Ranking nanobody variants against superoxide dismutase

This site on superoxide dismutase is mostly helical, with nonpolar side chains lying among charged and polar ones. A binder has to fit that uneven surface while compensating the polar groups it takes away from water. All structures and binding effects described here are inferred by computation, and none has been measured.

Target sequence: MKSHSSTYIIAAAAAIFSFTSATTVDAHCQVPCGIYSDDTVLKDLHTHQATIAKAMQQINELSKDANKNANQLTRWVNNKEEHATKIQETMSQYFLAQRLKLDEKESNKESYLKKLTLSHEIIVLAMKCKQGTDTGNAEKLHKAIDAFTTAYTAK

Starting nanobody: EVQLLESGGGEVQPGGSLRLSCAASGFTLSGGRSSWYRQAPGKQREWVSVIYFEDLIAYAESVKGRFTISRDNAKNTLYLQMSSLRAEDTAVYYCAKITLGFFFNGRTYWGQGTLVTVKP

A model of the two together, with the target as the first chain:
């Protein structure tokens, strides 16, 4: 395997070639993970978790009449799973692949292992949040993201 | 290889019954969601029924009370028991799975379909 970073390059919107005025440089192209700030990425984790928790609440309420609410149920289940997936992508491709440096295994072992352990916990809890609507898992995910944020920003 | 194979379609008189099966290979049907869709000639594919998670089930209004979705995890097979069939139920029936997991990114997989014909 040649790539050691599991960097997803989200497909950039194609630049449309044009003369001088119609060149749409899609400056909104998604770029590799390396240009996001840590603060923004950490805040996005919390926002994803809050969305998951809200989605679980909505699914549990709508399930009281699932046939009547079938379209809304599908929407909230999709939202829950999408946001949980985004957490997993962020933990693996931004933090684990790019921010937790291997040389910290020796130079800052305790901090490195704490962040690694919490990253694994967050990924697993996000999967549990995909698999059902137990709000306890969303609460555990929230606490794990908070603990990771504290450990990551303590330096 | 991920596959969904539907079977059990055929011709039936109005008021009759059929049981459709959807055998999955390459992944498990438990977890996520598993659905039945149908497409009548000249129409868009429409949702029929779904199982979310372990046992959260919903039906389209047009089939509620007549169709029953179920899943046998040991056989990795999704079923649709259809009864009180009407001419309007004539369609190709498709099984669909939306997977969970990072590798497949929640992709929807479709079977090839099985034809149900309710004779006029």
């Amino acid at each position: 395997m040649k790539s050691h970073s599991s960097t997803y390059i989200i497909a950039a919107a194609a630049a449309i070639f044009s003369f001088t005025s119609a060149t749409t440089v899609d400056a909104h192209c998604q770029v590799p993970c390396g240009i996001y700030s840590d603060d923004t990425v950490l805040k996005d984790l919390h926002t994803h978790q809050a969305t998951i928790a809200k989605a679980m609440q909505q699914i549990n309420e709508l399930s009281k009449d699932a046939n009547k609410n079938a379209n809304q149920l599908t929407r909230w289940v999709n939202n829950k799973e999408e946001h949980a997936t985004k957490i997993q992508e962020t933990m693996s491709q931004y933090f684990l692949a790019q921010r937790l440096k291997l040389d910290e295994k020796e130079s800052n072992k305790e901090s490195y292992l704490k962040k690694l352990t919490l990253s694994h916990e967050i990924i697993v809890l996000a999967m549990k949040c995909k698999q059902g609507t137990d709000t306890g898992n969303a609460e555990k995910l929230h606490k794990a993201i908070d603990a990771f944020t504290t450990a990551y920003t303590a330096k | 290889e991920v596959q969904l194979l539907e079977s059990g379609g055929g011709e039936v008189q109005p008021g009759g019954s059929l049981r459709l099966s959807c055998a999955a290979s390459g992944f498990t049907l438990s977890g996520g969601r598993s659905s039945w869709y149908r497409q009548a000639p000249g129409k868009q594919r429409e949702w029929v029924s779904v199982i979310y998670f372990e046992d959260l089930i919903a039906y389209a209004e047009s089939v509620k009370g007549r169709f029953t979705i179920s899943r046998d995890n040991a056989k990795n097979t999704l079923y649709l028991q259809m009864s009180s069939l009407r001419a309007e139920d004539t369609a190709v029936y498709y099984c669909a799975k939306i997977t969970l997991g990072f590798f497949f990114n929640g992709r929807t997989y479709w079977g090839q379909g099985t034809l149900v014909t309710v004779k006029p």

Numbering runs sequentially along each chain and follows no antibody scheme. Each candidate carries one mutation and is compared with the parent, the best design so far.

Q: What does F102→S in the binder's CDR3 loop do?

A: It is predicted to weaken binding. An aromatic ring gives way to a small polar group, but neither design has a reliable placement on the target, so contacts cannot explain the result. The start remains the parent.

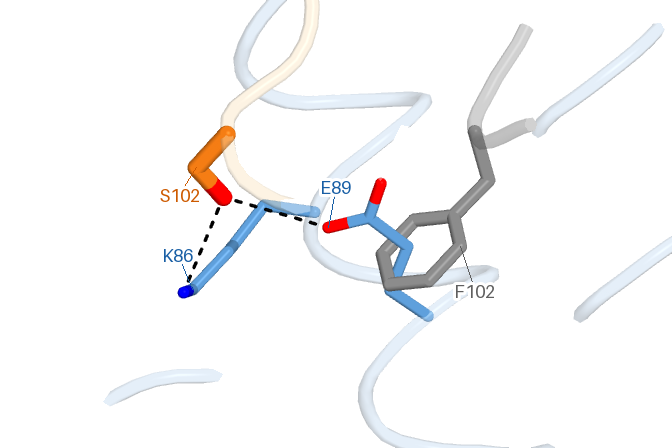
F102→S near target K86 and E89, with the old binder overlaid on the new pose (old side chain gray, new one orange, target residues blue). These views use one predicted model apiece and draw its polar contacts as dashes; some don't hold up in repeat predictions, and the text doesn't count them.

Q: How does F53→H in CDR2 fare?

A: This candidate is a poorer predicted binder, so F53 stays. Histidine keeps a ring but is more polar. With both binding modes uncertain, it is unclear whether that is the cause.

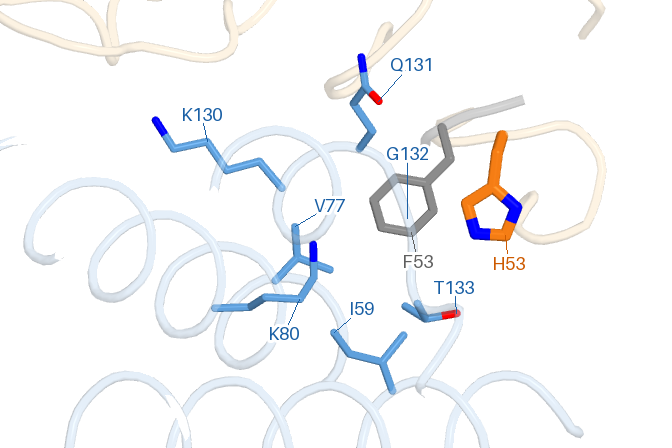
F53→H among target I59, V77, K80 and K130 through T133.

Q: What about N105→Y in CDR3?

A: The mutation is predicted to be harmful and is dropped. It swaps a compact amide for a bulky phenol, and neither model is dependable enough to show what these touch.

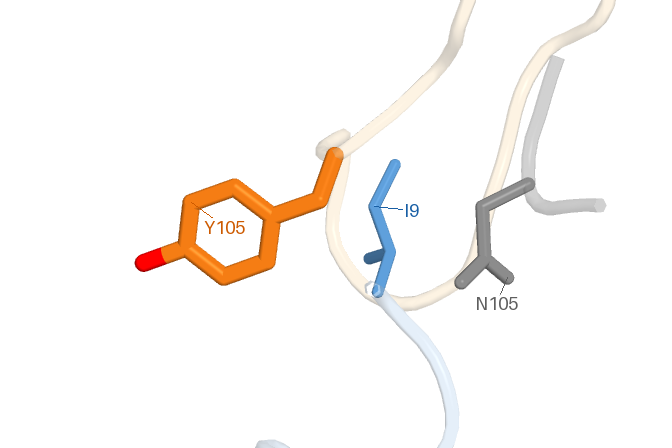
N105→Y near target I9, with the old binder overlaid on the new pose.

Q: What follows from L56→F in CDR2?

A: It is expected to reduce affinity, and leucine is kept. The side chain stays nonpolar but becomes larger and flatter. Its partners are unresolved before and after.

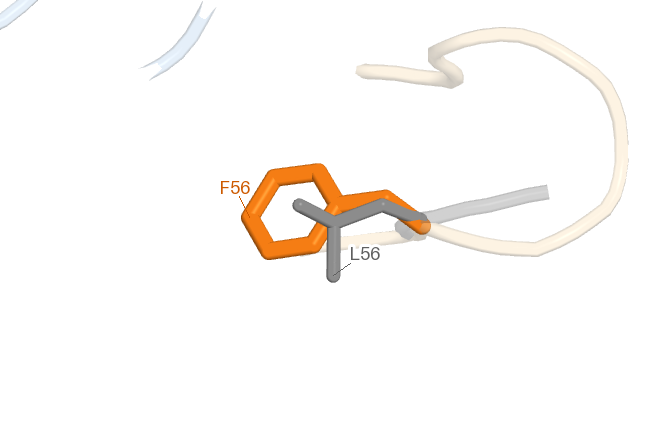
L56→F, with the old binder overlaid on the new pose and no target residue close enough to draw.

Q: How does F53→N in CDR2 compare?

A: It is predicted to destabilize the complex, leaving the parent unchanged. Asparagine and histidine both rank below phenylalanine, which suggests a preference for a nonpolar ring, though these uncertain placements cannot confirm it.

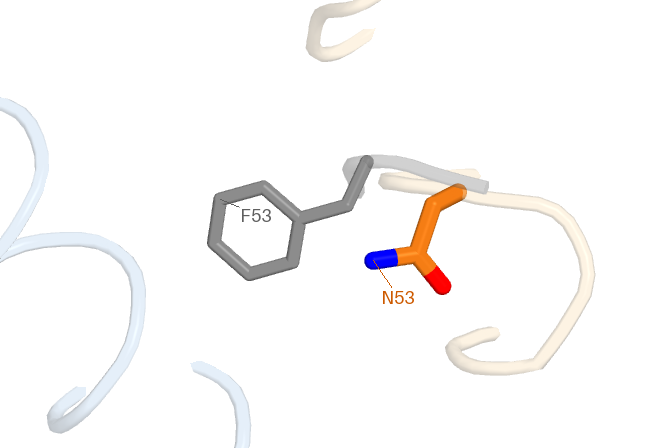
F53→N, with the old binder overlaid on the new pose and no target residue in drawing range.

Q: What is the effect of F102→H in CDR3?

A: Binding is predicted to weaken, so F102 is retained. As with serine, the loss of nonpolar surface may matter, but there are no trustworthy contacts to check.

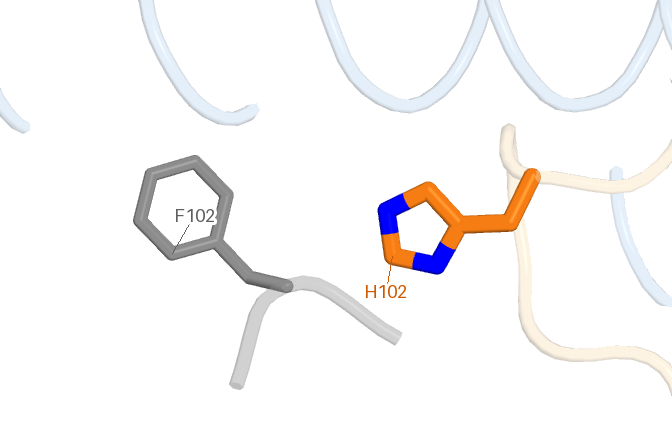
F102→H, with the old binder overlaid on the new pose and no target residue near enough to show.

Q: What does I98→R in CDR3 do?

A: It is predicted to stabilize the complex, and this candidate becomes the parent. The binder previously had no well-defined placement. It now has one, in which its R98 forms a salt bridge with target E81. A long, positively charged side chain can pair with that carboxylate as isoleucine cannot, which plausibly anchors the loop.

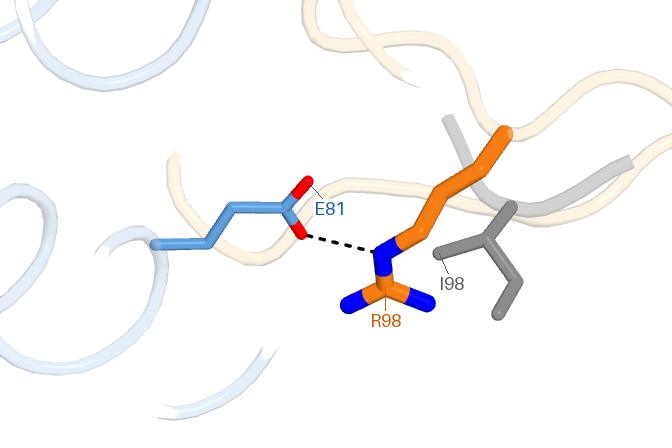
I98→R beside target E81.

Q: How does Y52→F in CDR2 fare?

A: It is expected to enhance affinity greatly and is carried forward. Binder Y52 rests against target L73 and V77 and hydrogen-bonds to T74. F52 gives up that bond and lies against all three, suggesting that this largely nonpolar helix face suits a ring without a hydroxyl.

Elsewhere, binder L100 and F102 gain contact with target M127. The salt bridge from binder R33 to target E81 is lost, as is the contact of binder F104 with target Q88.

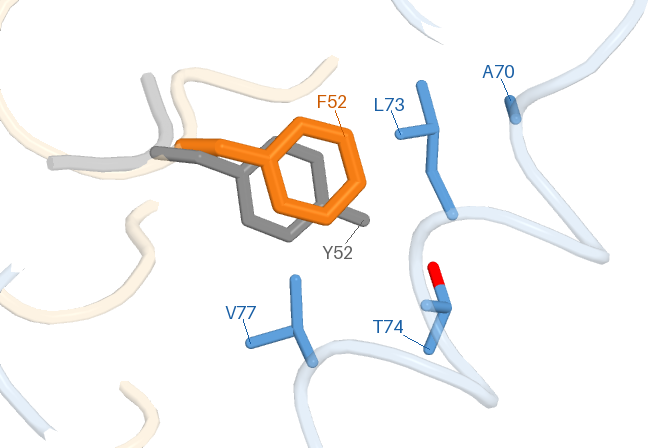
Y52→F with target A70, L73, T74 and V77.

Q: What about G101→E in CDR3?

A: The mutation is predicted to be helpful and joins the parent. Both glycine and glutamate hydrogen-bond to target K130 through the backbone, and the new carboxylate shows no salt bridge. Backbone hydrogen bonds appear from binder F103 to target Q88 and from binder F104 to target K130, while binder L100 leaves target M127. The benefit may be indirect, with the replacement of flexible glycine steadying the loop.

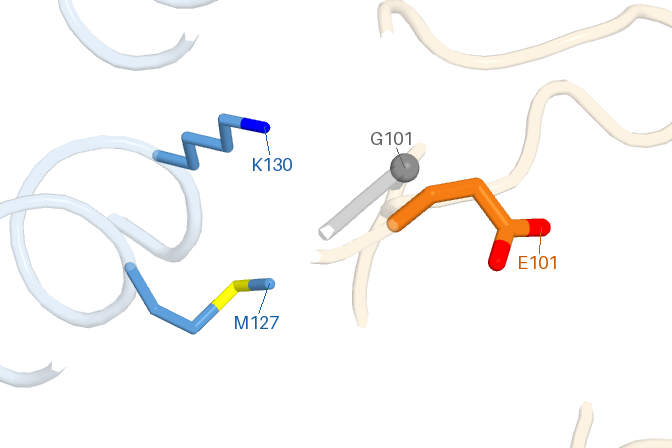
G101→E with target M127 and K130.

Q: What follows from F102→Y in CDR3?

A: This is a far poorer predicted binder, and it is set aside. Binder F102 nestles against target I123 and M127, whereas tyrosine finds no lasting partner. The binder shifts: its R98 gains a hydrogen bond to target N78, but its E101 loses the backbone bond to target K130, and its F103 loses both bonding and packing with target Q88. Serine, histidine and tyrosine all add polarity, which this nonpolar patch probably tolerates badly.

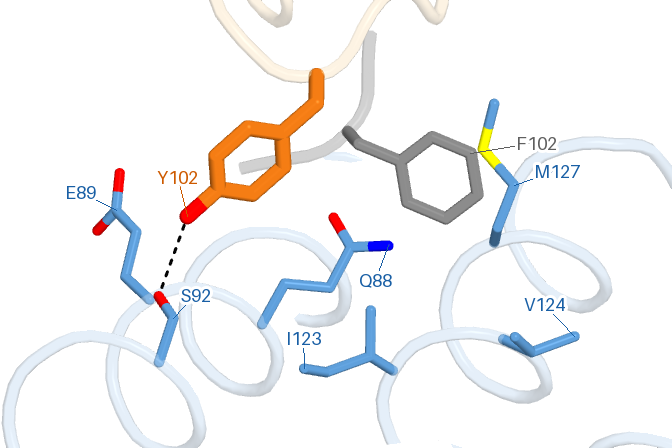
F102→Y with target Q88, E89, S92, I123, V124 and M127.

Q: How does A58→V in CDR2 compare?

A: It is predicted to destabilize the complex severely, so alanine stays. Binder A58 touches target A66, and valine reaches target A70 as well. Binder R33 regains its salt bridge with target E81, but binder E101 loses its bond to target K130, and binder F102 comes off target I123 and M127. Extra bulk here may nudge the binder enough to unseat CDR3.

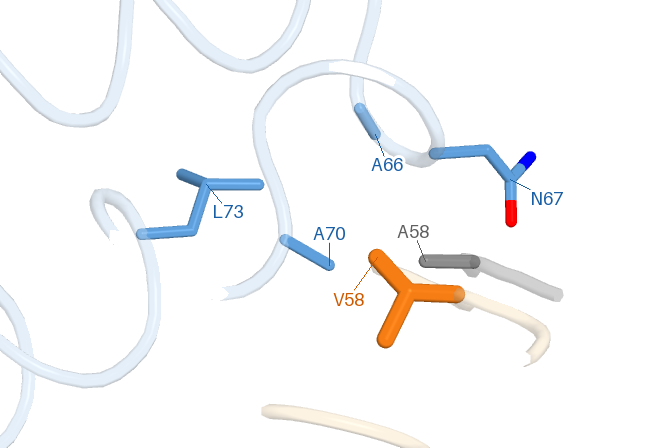
A58→V with target A66, N67, A70 and L73.

Q: What is the effect of F104→E in CDR3?

A: Affinity is expected to fall sharply, and the parent stands. Binder F104 makes backbone hydrogen bonds to target T85 and K130, while glutamate holds no consistent contact. Binder E101 also lets go of target K130, and binder F102 of target I123 and M127. Although F104 bonds through its backbone, its ring may support the loop shape those bonds require.

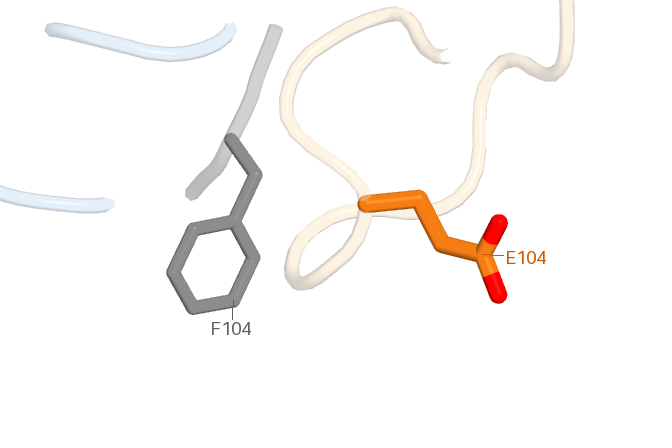
F104→E, with the old binder overlaid on the new pose and no target residue close enough to draw.

Q: What does N105→H in CDR3 do?

A: It is predicted to weaken binding and is not kept. Binder N105 lies against target E82 and T85 and hydrogen-bonds to T85. Histidine still touches T85 but bonds to target E89 instead.

Binder R33 gains a salt bridge with target E81, and binder F104 meets target Q88 and I123. However, binder F53, E101 and F102 lose their links to target K80, K130 and I123, respectively. Since tyrosine also ranks lower, a compact amide may fit here better than a ring.

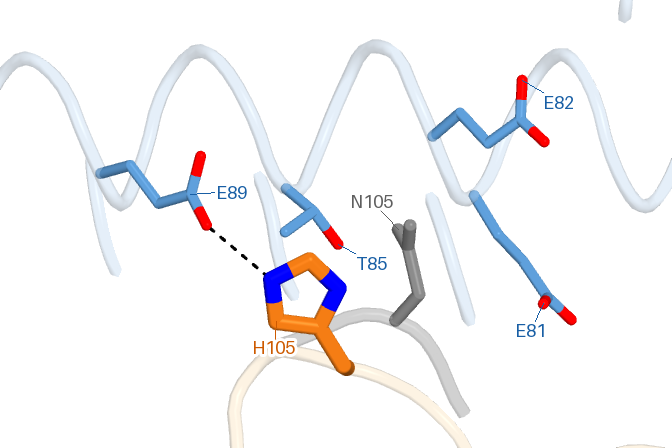
N105→H with target E81, E82, T85 and E89.

Q: How does F52→L in CDR2 fare?

A: The mutation is predicted to be harmful, so F52 remains. The ring spans target L73, T74 and V77, whereas leucine reaches only L73. Binder R33, F53 and R98 pick up contacts with target T74, I59 and N78, respectively, but binder F103 and F104 lose their backbone bonds to target Q88 and T85. Taken with the tyrosine result, this points to a need for a side chain both broad and nonpolar.

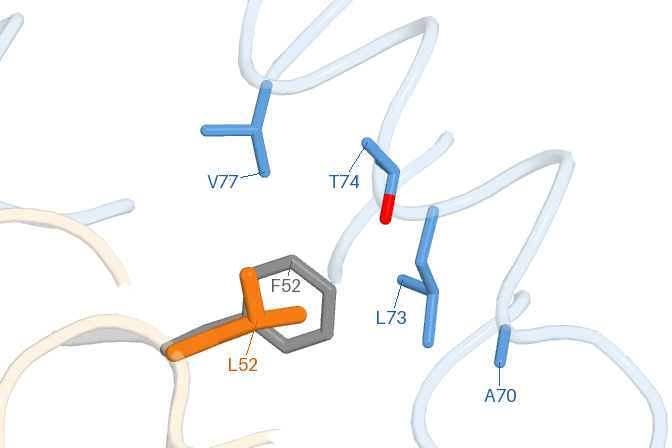
F52→L with target A70, L73, T74 and V77.

Q: What about A58→S in CDR2?

A: It is predicted to weaken binding greatly and is discarded. The methyl group of binder A58 sits against target A66, but with serine the binder has no reliable placement, so the new contacts are unknown. Burying a hydroxyl may be costly, and the valine result suggests there is little spare room.

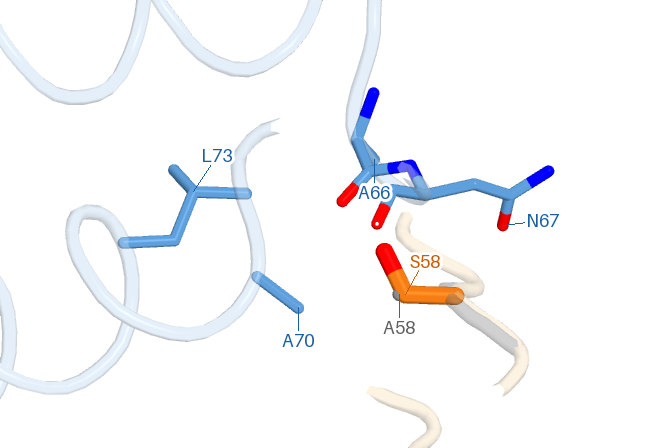
A58→S overlaid on the parent's pose, with target A66, N67, A70 and L73.

Q: What follows from L100→S in CDR3?

A: The candidate is a much poorer predicted binder, and leucine stays. Binder L100 lies against target E81, K130 and Q131, while serine reaches only E81. Binder R33 gains a salt bridge to that glutamate, but binder E101 loses its bond to target K130, and binder F102 leaves target I123 and M127. Polar side chains have nonpolar stems, and leucine probably braces the loop against them.

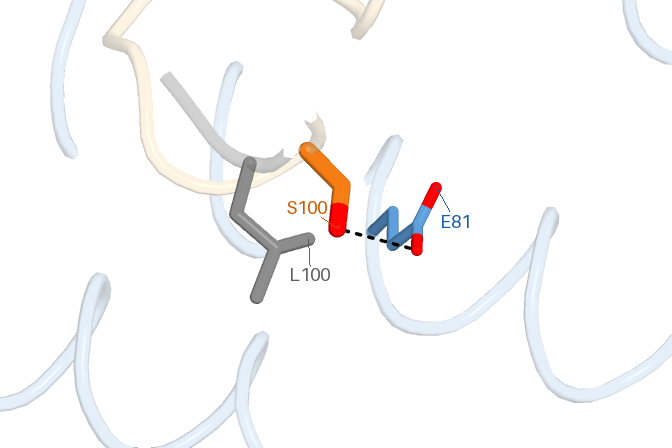
L100→S near target E81, with the old binder overlaid on the new pose.

Q: How does L56→D in CDR2 compare?

A: It is expected to reduce affinity steeply, and the parent is retained. Binder L56 contacts target S63 and L73, while the aspartate variant cannot be placed with any certainty. A charge beside target L73 would plausibly be costly to bury. Phenylalanine also ranks lower in the starting design, so shape may matter too.

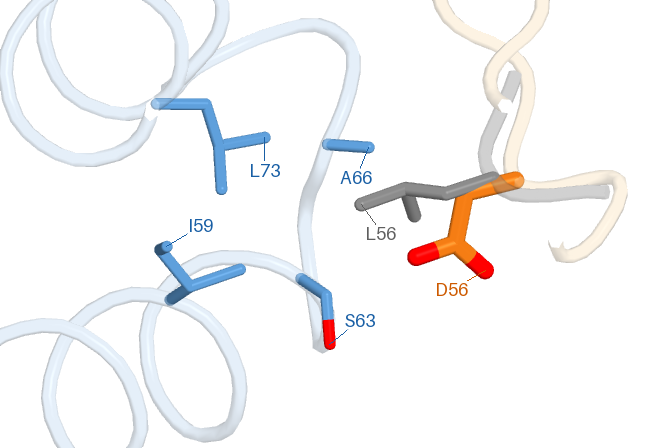
L56→D overlaid on the parent's pose, with target I59, S63, A66 and L73.

The best design in the series combines I98→R, Y52→F and G101→E. It is a far better predicted binder than the start, and its interface is modelled with confidence.

Final sequence: EVQLLESGGGEVQPGGSLRLSCAASGFTLSGGRSSWYRQAPGKQREWVSVIFFEDLIAYAESVKGRFTISRDNAKNTLYLQMSSLRAEDTAVYYCAKRTLEFFFNGRTYWGQGTLVTVKP

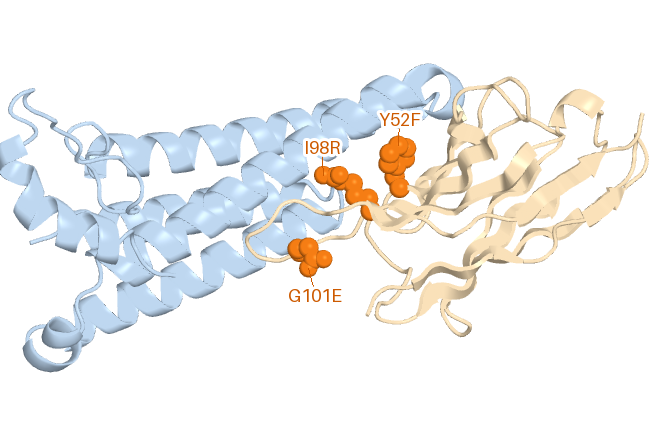
The final complex, with the target pale blue, the binder pale orange and the side chains that differ from the start as orange spheres.

In the binder's CDR2, the predictions favor nonpolar side chains of closely matched size: F52 across target L73, T74 and V77, L56 against target S63 and L73, and small A58 beside target A66. They also favor the ring of binder F53, which lies between target V77, K80 and the Q131 to T133 stretch.

In CDR3, they favor positively charged R98 opposite target E81, nonpolar L100 along target E81, K130 and Q131, F102 on target I123 and M127, and compact N105 bonded to target T85. Binder E101, F103 and F104 supply backbone hydrogen bonds, with glutamate preferred to glycine at 101. Binder R33, W47, Y59 and K64 also touch the target, but no alternatives are tested there.

The predictions argue against added polarity at binder positions 52, 53, 58, 100 and 102, negative charge at 56 and 104, and extra bulk at 56, 58 and 105. They also disfavor gaining a local contact at the expense of CDR3's hold on target I123, M127 and K130.